Client: A tyrosine on one of its helices stands out in the site I want to bind, next to a stretch of strand. The target is an AsnC family transcriptional regulator from Rhizobium fredii, possibly just one domain of it.

Target sequence: MKPIFVQLQCAPGRTYEVADEIYRKEIVSEMYSTSGDYDLLLKIYVEEGQDIGKFINDNIASVPGISRSLTTLTFNAF

My starting design, an 85-residue helical minibinder: GDEEVIELARRMAREFLEEILRLEREARSPEEFRENARRAFDTFFNEFIKLVRKYRAILSEATLETIDEIRREAVARALEILARN

Here is the predicted structure of the unmutated complex.
Amino acid sequence: MKPIFVQLQCAPGRTYEVADEIYRKEIVSEMYSTSGDYDLLLKIYVEEGQDIGKFINDNIASVPGISRSLTTLTFNAF
Amino acid sequence: GDEEVIELARRMAREFLEEILRLEREARSPEEFRENARRAFDTFFNEFIKLVRKYRAILSEATLETIDEIRREAVARALEILARN
């Protein structure tokens, strides 16, 4: 399994509501609130060959209160 | 068993709310309170993620629902505390 990182921008005042909904999906290994243009940073382990686009659509894009998401793939750990 | 994990979840929730209340009392401004509370929320969510991952394979669905309810109630109460500031 390899990690991906997802940053979420949430509708005003909805950050912890979104975090709560994502927690219930049991897909994240770590979840942090962040400063800047995004509000949440998620670390998610995915299987090799997994359809990342489908995974994001099914589990993240469906959550109400998300304005924008940015997915960062990883290839090698140093 | 299940009962021990439920008690652990209740303790985690209690300690979280006590921390939020302490931060409210000690803060010199509403902004300072909200900033410190963000770290408390991060810790709380990650602690619950770890708890569920550790025991998922052996907990009943009813116990998982109870643990989620404990977490949801704690989050709701903490948000009420934040809102009054």

Consultant: That is the target's Tyr23. Its helix also carries Tyr16, Ala19, Asp20 and Arg24, and the strand runs from Ser29 to Ser33. Your binder faces them with its second and third helices. Every structure and outcome here is computed, and none has been tested experimentally. Each variant is compared with the parent, the best design up to that point.

Client: Take Phe45His+Arg71Trp. My Phe45 lies against the target's Ala19, Asp20 and Tyr23, while my Arg71 forms a salt bridge with Asp20 and rests on Tyr23.

Consultant: It comes out far behind in the prediction, with no reliable binding mode. A more polar ring at 45 and the lost salt bridge could each be responsible.

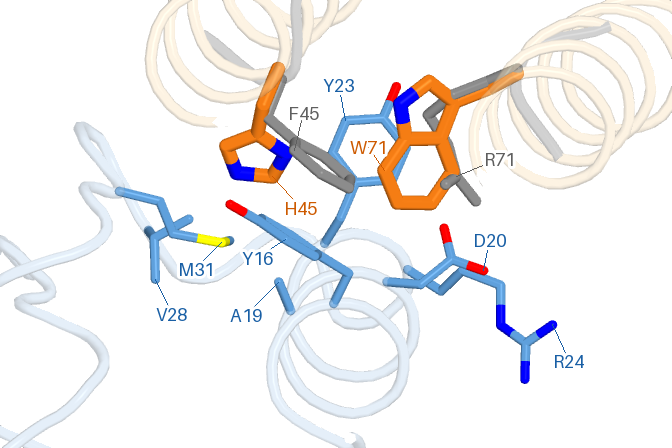
Phe45His+Arg71Trp overlaid on the parent's pose near Ala19, Asp20 and Tyr23, with old side chains gray, new ones orange and target residues blue. Only one of the repeated predictions is pictured each time, with dashes for its possible hydrogen bonds; some don't hold up in repeat predictions, and the text doesn't count them.

Client: What about Asp42Asn+Arg53Lys? Asp42 touches the target's Tyr32 and hydrogen-bonds to Ser33 and its backbone; Arg53 leans on Ser29.

Consultant: This comes out ahead and becomes the parent. Asn42 keeps the backbone bond, and Lys53 has no lasting contact. Your Arg38 now reaches Ser33, Phe45 trades Asp20 for Met31, and your Asp68 pairs with Arg24. A neutral amide may suit the strand's edge, though neither substitution is tested alone.

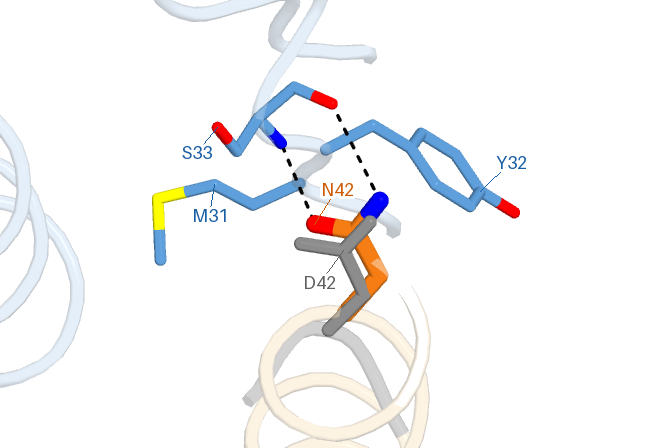
Asp42Asn beside the target's Met31, Tyr32 and Ser33.

Client: And Phe41Gln+Glu65Arg? Phe41 sits against the target's Tyr16, and Glu65 grazes Arg24.

Consultant: The prediction puts it far behind and finds no convincing placement. Glutamine gives up aromatic packing, and arginine brings positive charge near Arg24; either might hurt.

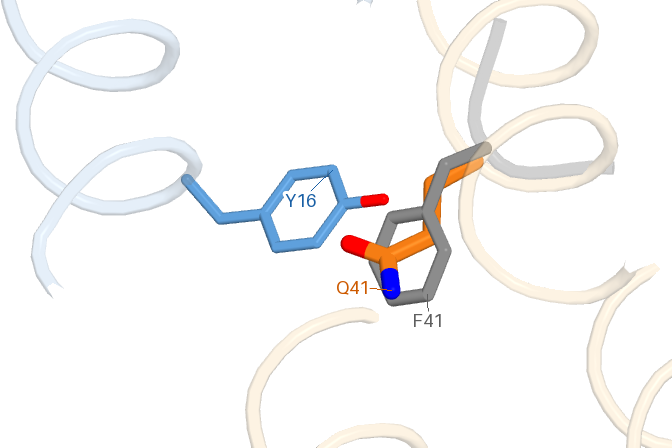
Phe41Gln overlaid on the parent's pose by the target's Tyr16.

Client: Suppose that same Tyr16 neighbour changes alone, as Phe41Trp?

Consultant: That comes out ahead and is carried forward. Trp41 keeps Tyr16 and adds Ala19 and Ser33, so the larger ring probably fills space between the target's helix and strand. Your Asn46 gains Glu30, while Phe48 eases off Tyr23 and Ile49 leaves Val28.

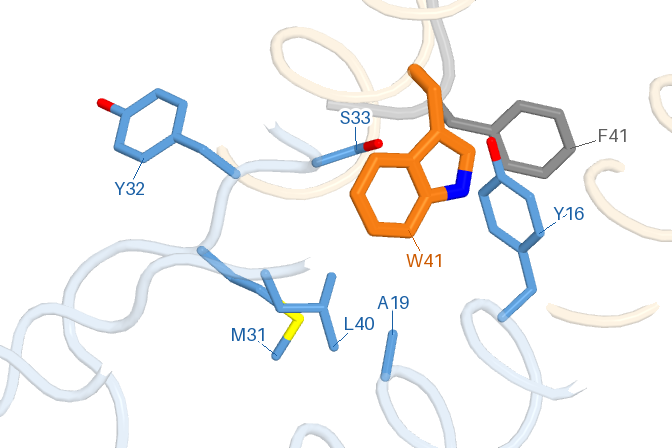
Phe41Trp among the target's Tyr16, Ala19, Met31, Tyr32, Ser33 and Leu40.

Client: How does Val52Met+Arg71Val do? Val52 only brushes the target's Tyr23 and Glu26, and Arg71 holds Asp20 and Tyr23.

Consultant: Far behind, with the docking uncertain. Valine can neither pair with Asp20 nor reach as far along Tyr23, although the longer Met52 may also interfere.

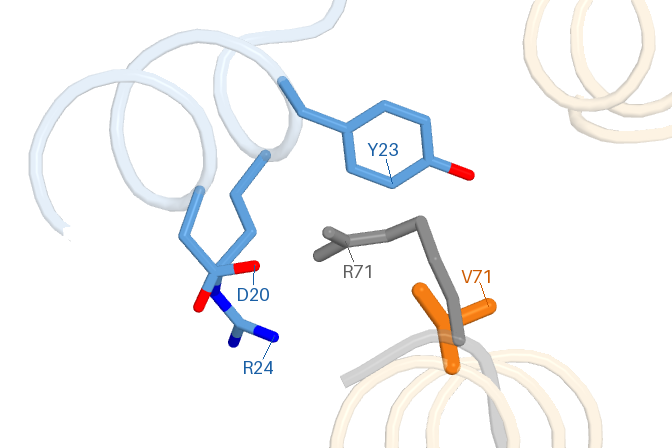
Arg71Val overlaid on the parent's pose near the target's Asp20, Tyr23 and Arg24.

Client: Consider Asn46Phe+Leu79Ile. Asn46 hydrogen-bonds to the backbone of the target's Met31, between Glu30 and Tyr32. Leu79 contacts Tyr16.

Consultant: Here the variant lands far behind, lacking a trustworthy pose. Phenylalanine's side chain cannot make that hydrogen bond, a plausible cause, but isoleucine also reshapes the surface facing Tyr16.

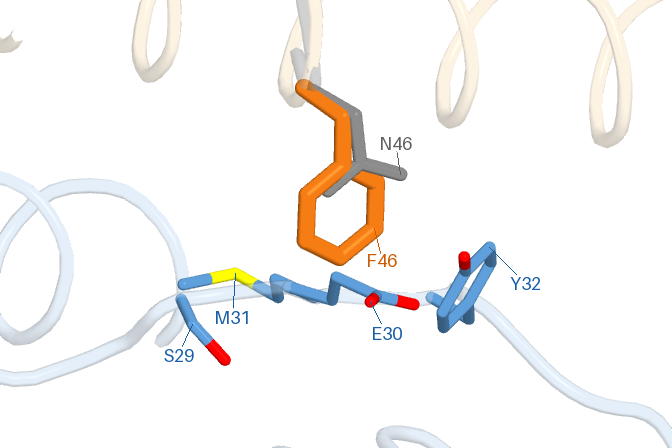
Asn46Phe overlaid on the parent's pose along the target's Ser29 to Tyr32.

Client: Then Asn46Asp+Asp68Glu? Asn46 has that Met31 bond, and Asp68 has its salt bridge to the target's Arg24.

Consultant: These modest changes leave it far behind in the prediction, with no settled pose. Aspartate loses the amide's hydrogen-bond donor and puts negative charge beside Glu30. The longer Glu68 might also misplace its salt bridge.

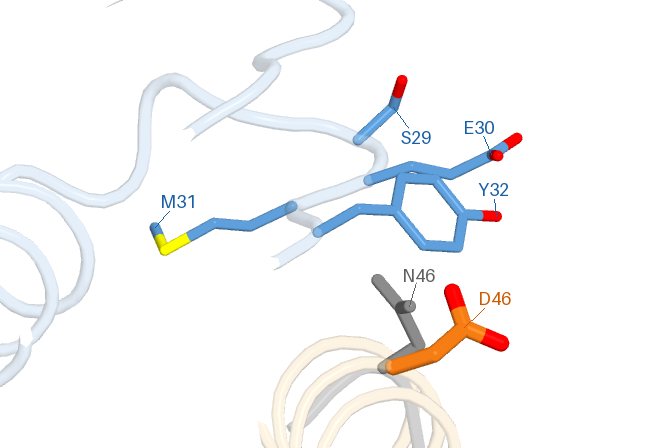
Asn46Asp overlaid on the parent's pose near the target's Glu30, Met31 and Tyr32.

Client: What happens with Phe45Met+Phe48Tyr? Phe45 contacts the target's Ala19, Tyr23 and Met31, while Phe48 hardly reaches Tyr23.

Consultant: The pair comes out ahead, giving a new parent. Met45 keeps Tyr23 and Met31, Tyr48 settles against Tyr23, and your Trp41 extends to Met31 and Tyr32. Flexible methionine may leave the tryptophan more room, but the credit cannot be divided.

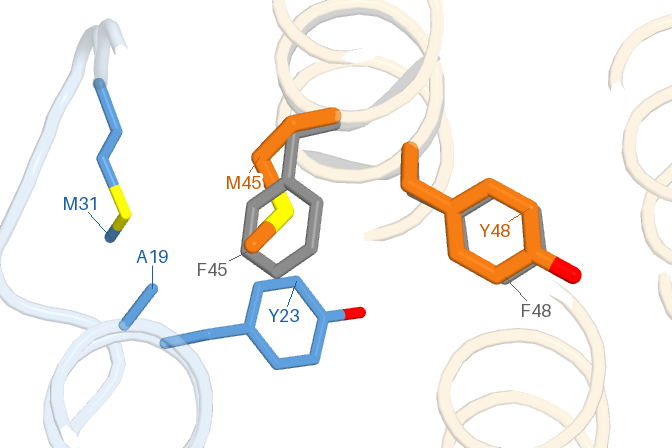
Phe45Met+Phe48Tyr around the target's Ala19, Tyr23 and Met31.

Client: And Glu65Gln+Arg71Glu? Glu65 skims the target's Arg24, and Arg71 is still paired with Asp20 beside Tyr23.

Consultant: It comes out behind. Glu71 still lies on Tyr23 but sets a negative charge near Asp20, so repulsion likely replaces attraction. Gln65 makes no steady contact, and your Arg72 loses touch with Asp20.

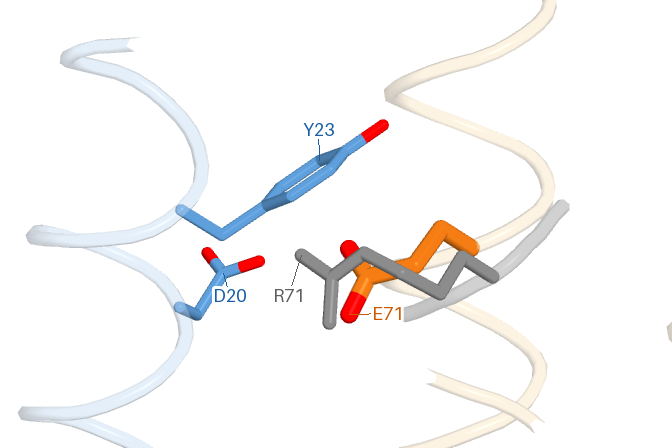
Arg71Glu next to the target's Asp20 and Tyr23.

Client: What of Trp41Phe+Asp68Glu? Trp41 spans the target's Tyr16, Ala19 and Met31 through Ser33. Asp68 touches Tyr23 and pairs with Arg24.

Consultant: This falls far behind, and no pose is dependable. The smaller ring presumably fills less space, yet earlier designs docked with Phe41. That casts suspicion on Glu68, now seen in two such setbacks, though never alone.

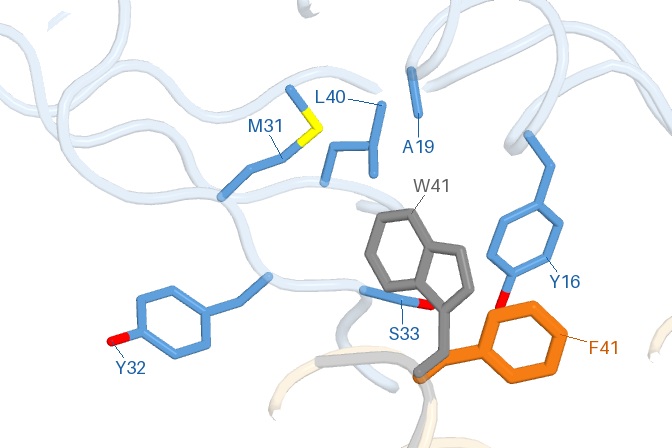
Trp41Phe overlaid on the parent's pose near the target's Tyr16, Ala19, Met31 and Ser33.

Client: Try Arg71Tyr+Leu79Ala, replacing the partners of the target's Asp20 and Tyr16, respectively.

Consultant: The prediction has it far behind, without a credible complex. Tyrosine cannot form the salt bridge, and alanine is probably too short to cover Tyr16.

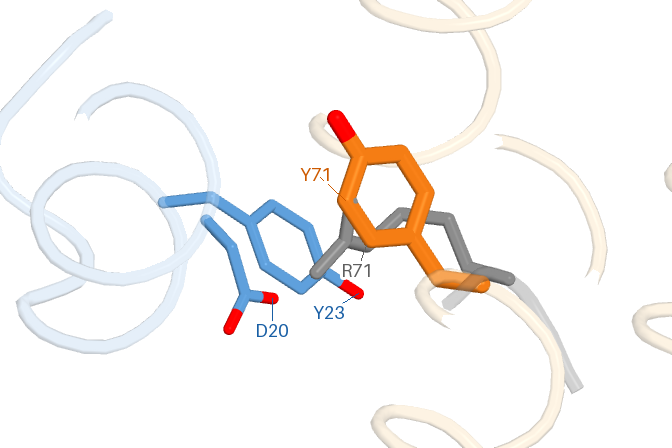
Arg71Tyr by the target's Asp20 and Tyr23.

Client: How about Arg38Asn+Leu79Met? Arg38 runs along the target's Ser33, Thr34 and Ser35, and Leu79 meets Tyr16.

Consultant: It comes out about level, so the parent stays. Asn38 reaches only Ser33, and Met79 keeps Tyr16. Your Asn46 drops Tyr32 and Arg72 drops Asp20. Arginine's extra reach seems dispensable, and methionine appears a fair stand-in for leucine.

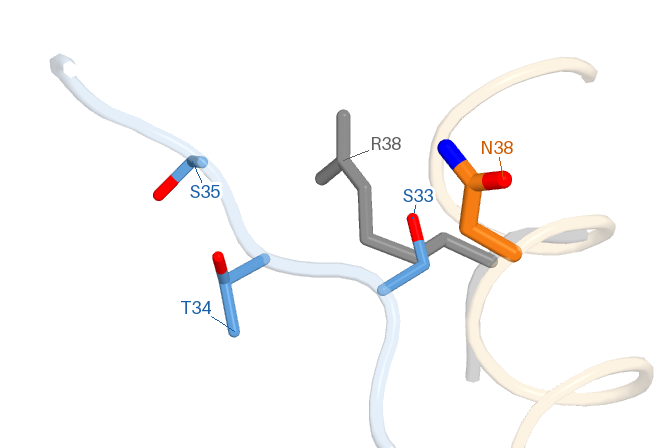
Arg38Asn alongside the target's Ser33, Thr34 and Ser35.

Client: And Asn42Arg+Val52Ile? Asn42 touches the target's Tyr32 and bonds to the Ser33 backbone; Val52 is at the fringe of Tyr23 and Glu26.

Consultant: That finishes far behind, its placement unresolved. Arginine can donate hydrogen bonds but is probably too long for this close approach to the strand. Ile52 may contribute too.

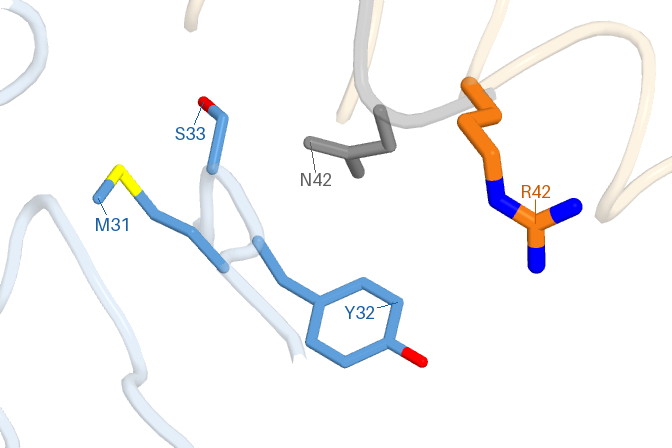
Asn42Arg facing the target's Met31, Tyr32 and Ser33.

Client: What does Glu35Leu+Arg71Lys do? My Glu35 scarcely meets the target's Ser35, and Arg71 engages Asp20 and Tyr23.

Consultant: It comes out far behind, with no assured pose. Lysine retains the charge, so arginine's flat, branched tip may matter for engaging both partners. Leu35 clouds that reading.

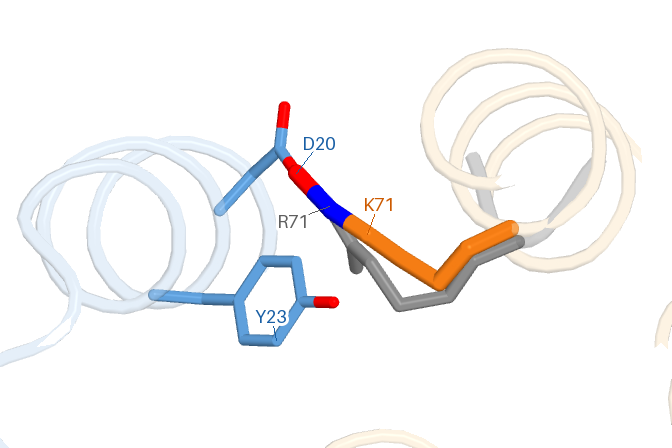
Arg71Lys near the target's Asp20 and Tyr23.

Client: Now Arg72Asn by itself? Arg72 rests on the target's Asp20, close to the like charge of Arg24.

Consultant: The prediction places it far behind. Asn72 only grazes those residues. Arginine's reach and charge near Asp20 may outweigh any repulsion from Arg24, but the contacts hardly explain so large a drop.

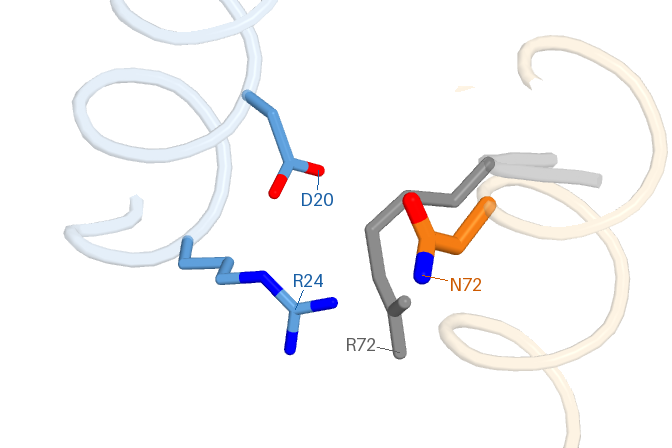
Arg72Asn with the target's Asp20 and Arg24.

Client: What about Asn42Trp+Ile67Tyr? Asn42 bonds to the target's Ser33 backbone, and Ile67 has a glancing contact with Tyr23.

Consultant: Far behind, and the binder finds no clear position. Tryptophan likely crowds the strand and forfeits the bond, while Tyr67 adds bulk of its own.

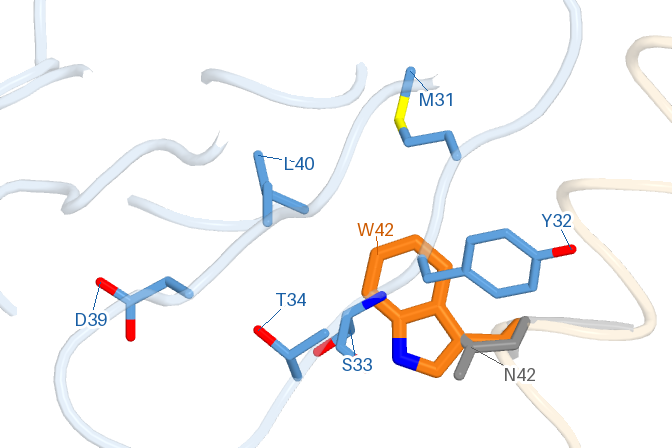
Asn42Trp overlaid on the parent's pose near the target's Tyr32, Ser33, Thr34 and Leu40.

Client: And Tyr48Trp+Arg56Ile? Tyr48 lies against the target's Tyr23, and Arg56, in my loop, forms a salt bridge with Glu26.

Consultant: This variant ends up far behind. Trp48 keeps Tyr23 and even hydrogen-bonds to it, but Ile56 barely reaches Glu26, and your Arg72 leaves Asp20. The missing salt bridge is the likelier cause.

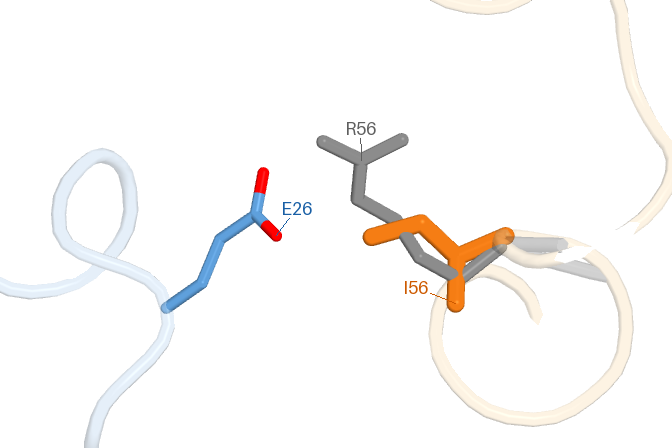
Arg56Ile opposite the target's Glu26.

Client: How does Asn42Tyr+Glu65Gln fare? Asn42 contacts the target's Tyr32 and Ser33, while Glu65 brushes Arg24.

Consultant: It comes out far behind in the prediction, with no firm pose. An earlier variant still docked with Gln65, which points toward bulk at 42 as the trouble.

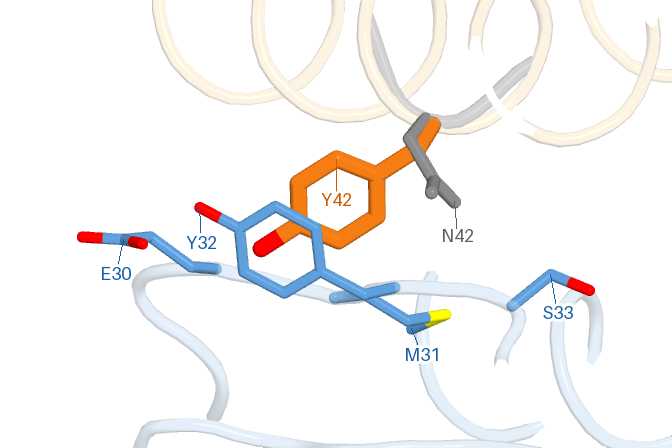
Asn42Tyr overlaid on the parent's pose along the target's Glu30 to Ser33.

Client: Consider Tyr48Phe+Leu64Arg. Tyr48 contacts the target's Tyr23, and Leu64 just skims Glu26.

Consultant: This one comes out ahead and is kept. Phe48 holds Tyr23, so the hydroxyl seems unnecessary, and Arg64 still only skims Glu26. Your Arg38 gains a hydrogen bond to Ser33 but leaves Ser35, Asn46 leaves Tyr32, and Arg56 packs less against Glu26 while keeping its salt bridge. Positive charge near Glu26 may help, though the contacts offer no clear explanation.

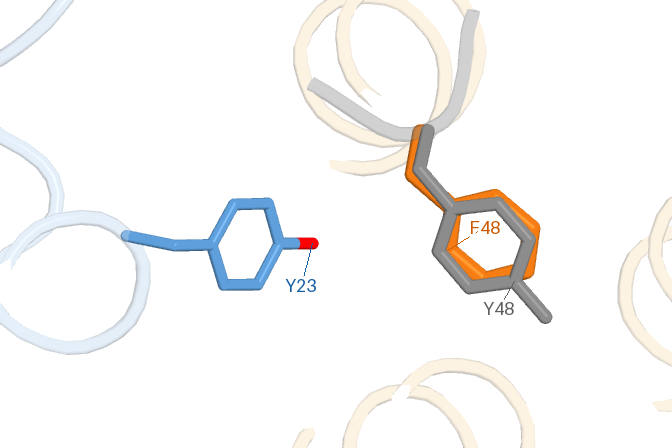
Tyr48Phe against the target's Tyr23.

Client: Which design is best overall?

Consultant: That one, far ahead of the start and with a confidently predicted interface. It carries Phe41Trp+Asp42Asn+Phe45Met+Arg53Lys+Leu64Arg, with position 48 back at phenylalanine.

Final sequence: GDEEVIELARRMAREFLEEILRLEREARSPEEFRENARRAWNTFMNEFIKLVKKYRAILSEATRETIDEIRREAVARALEILARN

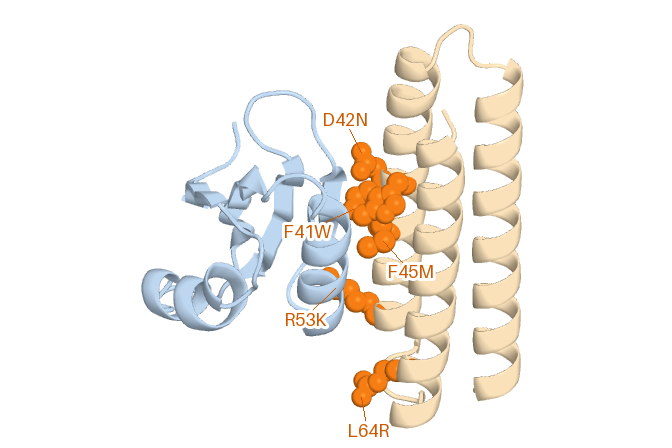
The final complex, with the target pale blue, the binder pale orange and side chains that differ from the start as orange spheres.

Client: So what does this target want from a binder?

Consultant: The predictions favor a large aromatic at binder position 41, tryptophan being the best tried, lodged among the target's Tyr16, Ala19, Met31, Ser33 and Leu40. They favor nonpolar cover for Tyr23 from Met45, Phe48 and Ile49, and leucine or methionine at 79 against Tyr16. Along the strand, they prefer compact asparagines at 42 and 46, bonding to the backbone of Ser33 and Met31.

Around that core they favor matched charges: the binder's Arg71 with Asp20, Asp68 with Arg24 and Arg56 with Glu26, with Arg72 retained. They disfavor bulky side chains at 42 or 46, an acid at 46, a longer acid at 68, polar replacements at 41 or 45, and every replacement tried for Arg71, even lysine. Most of these warnings come from paired substitutions, so they are less certain than the single-substitution evidence for Trp41 and Arg72.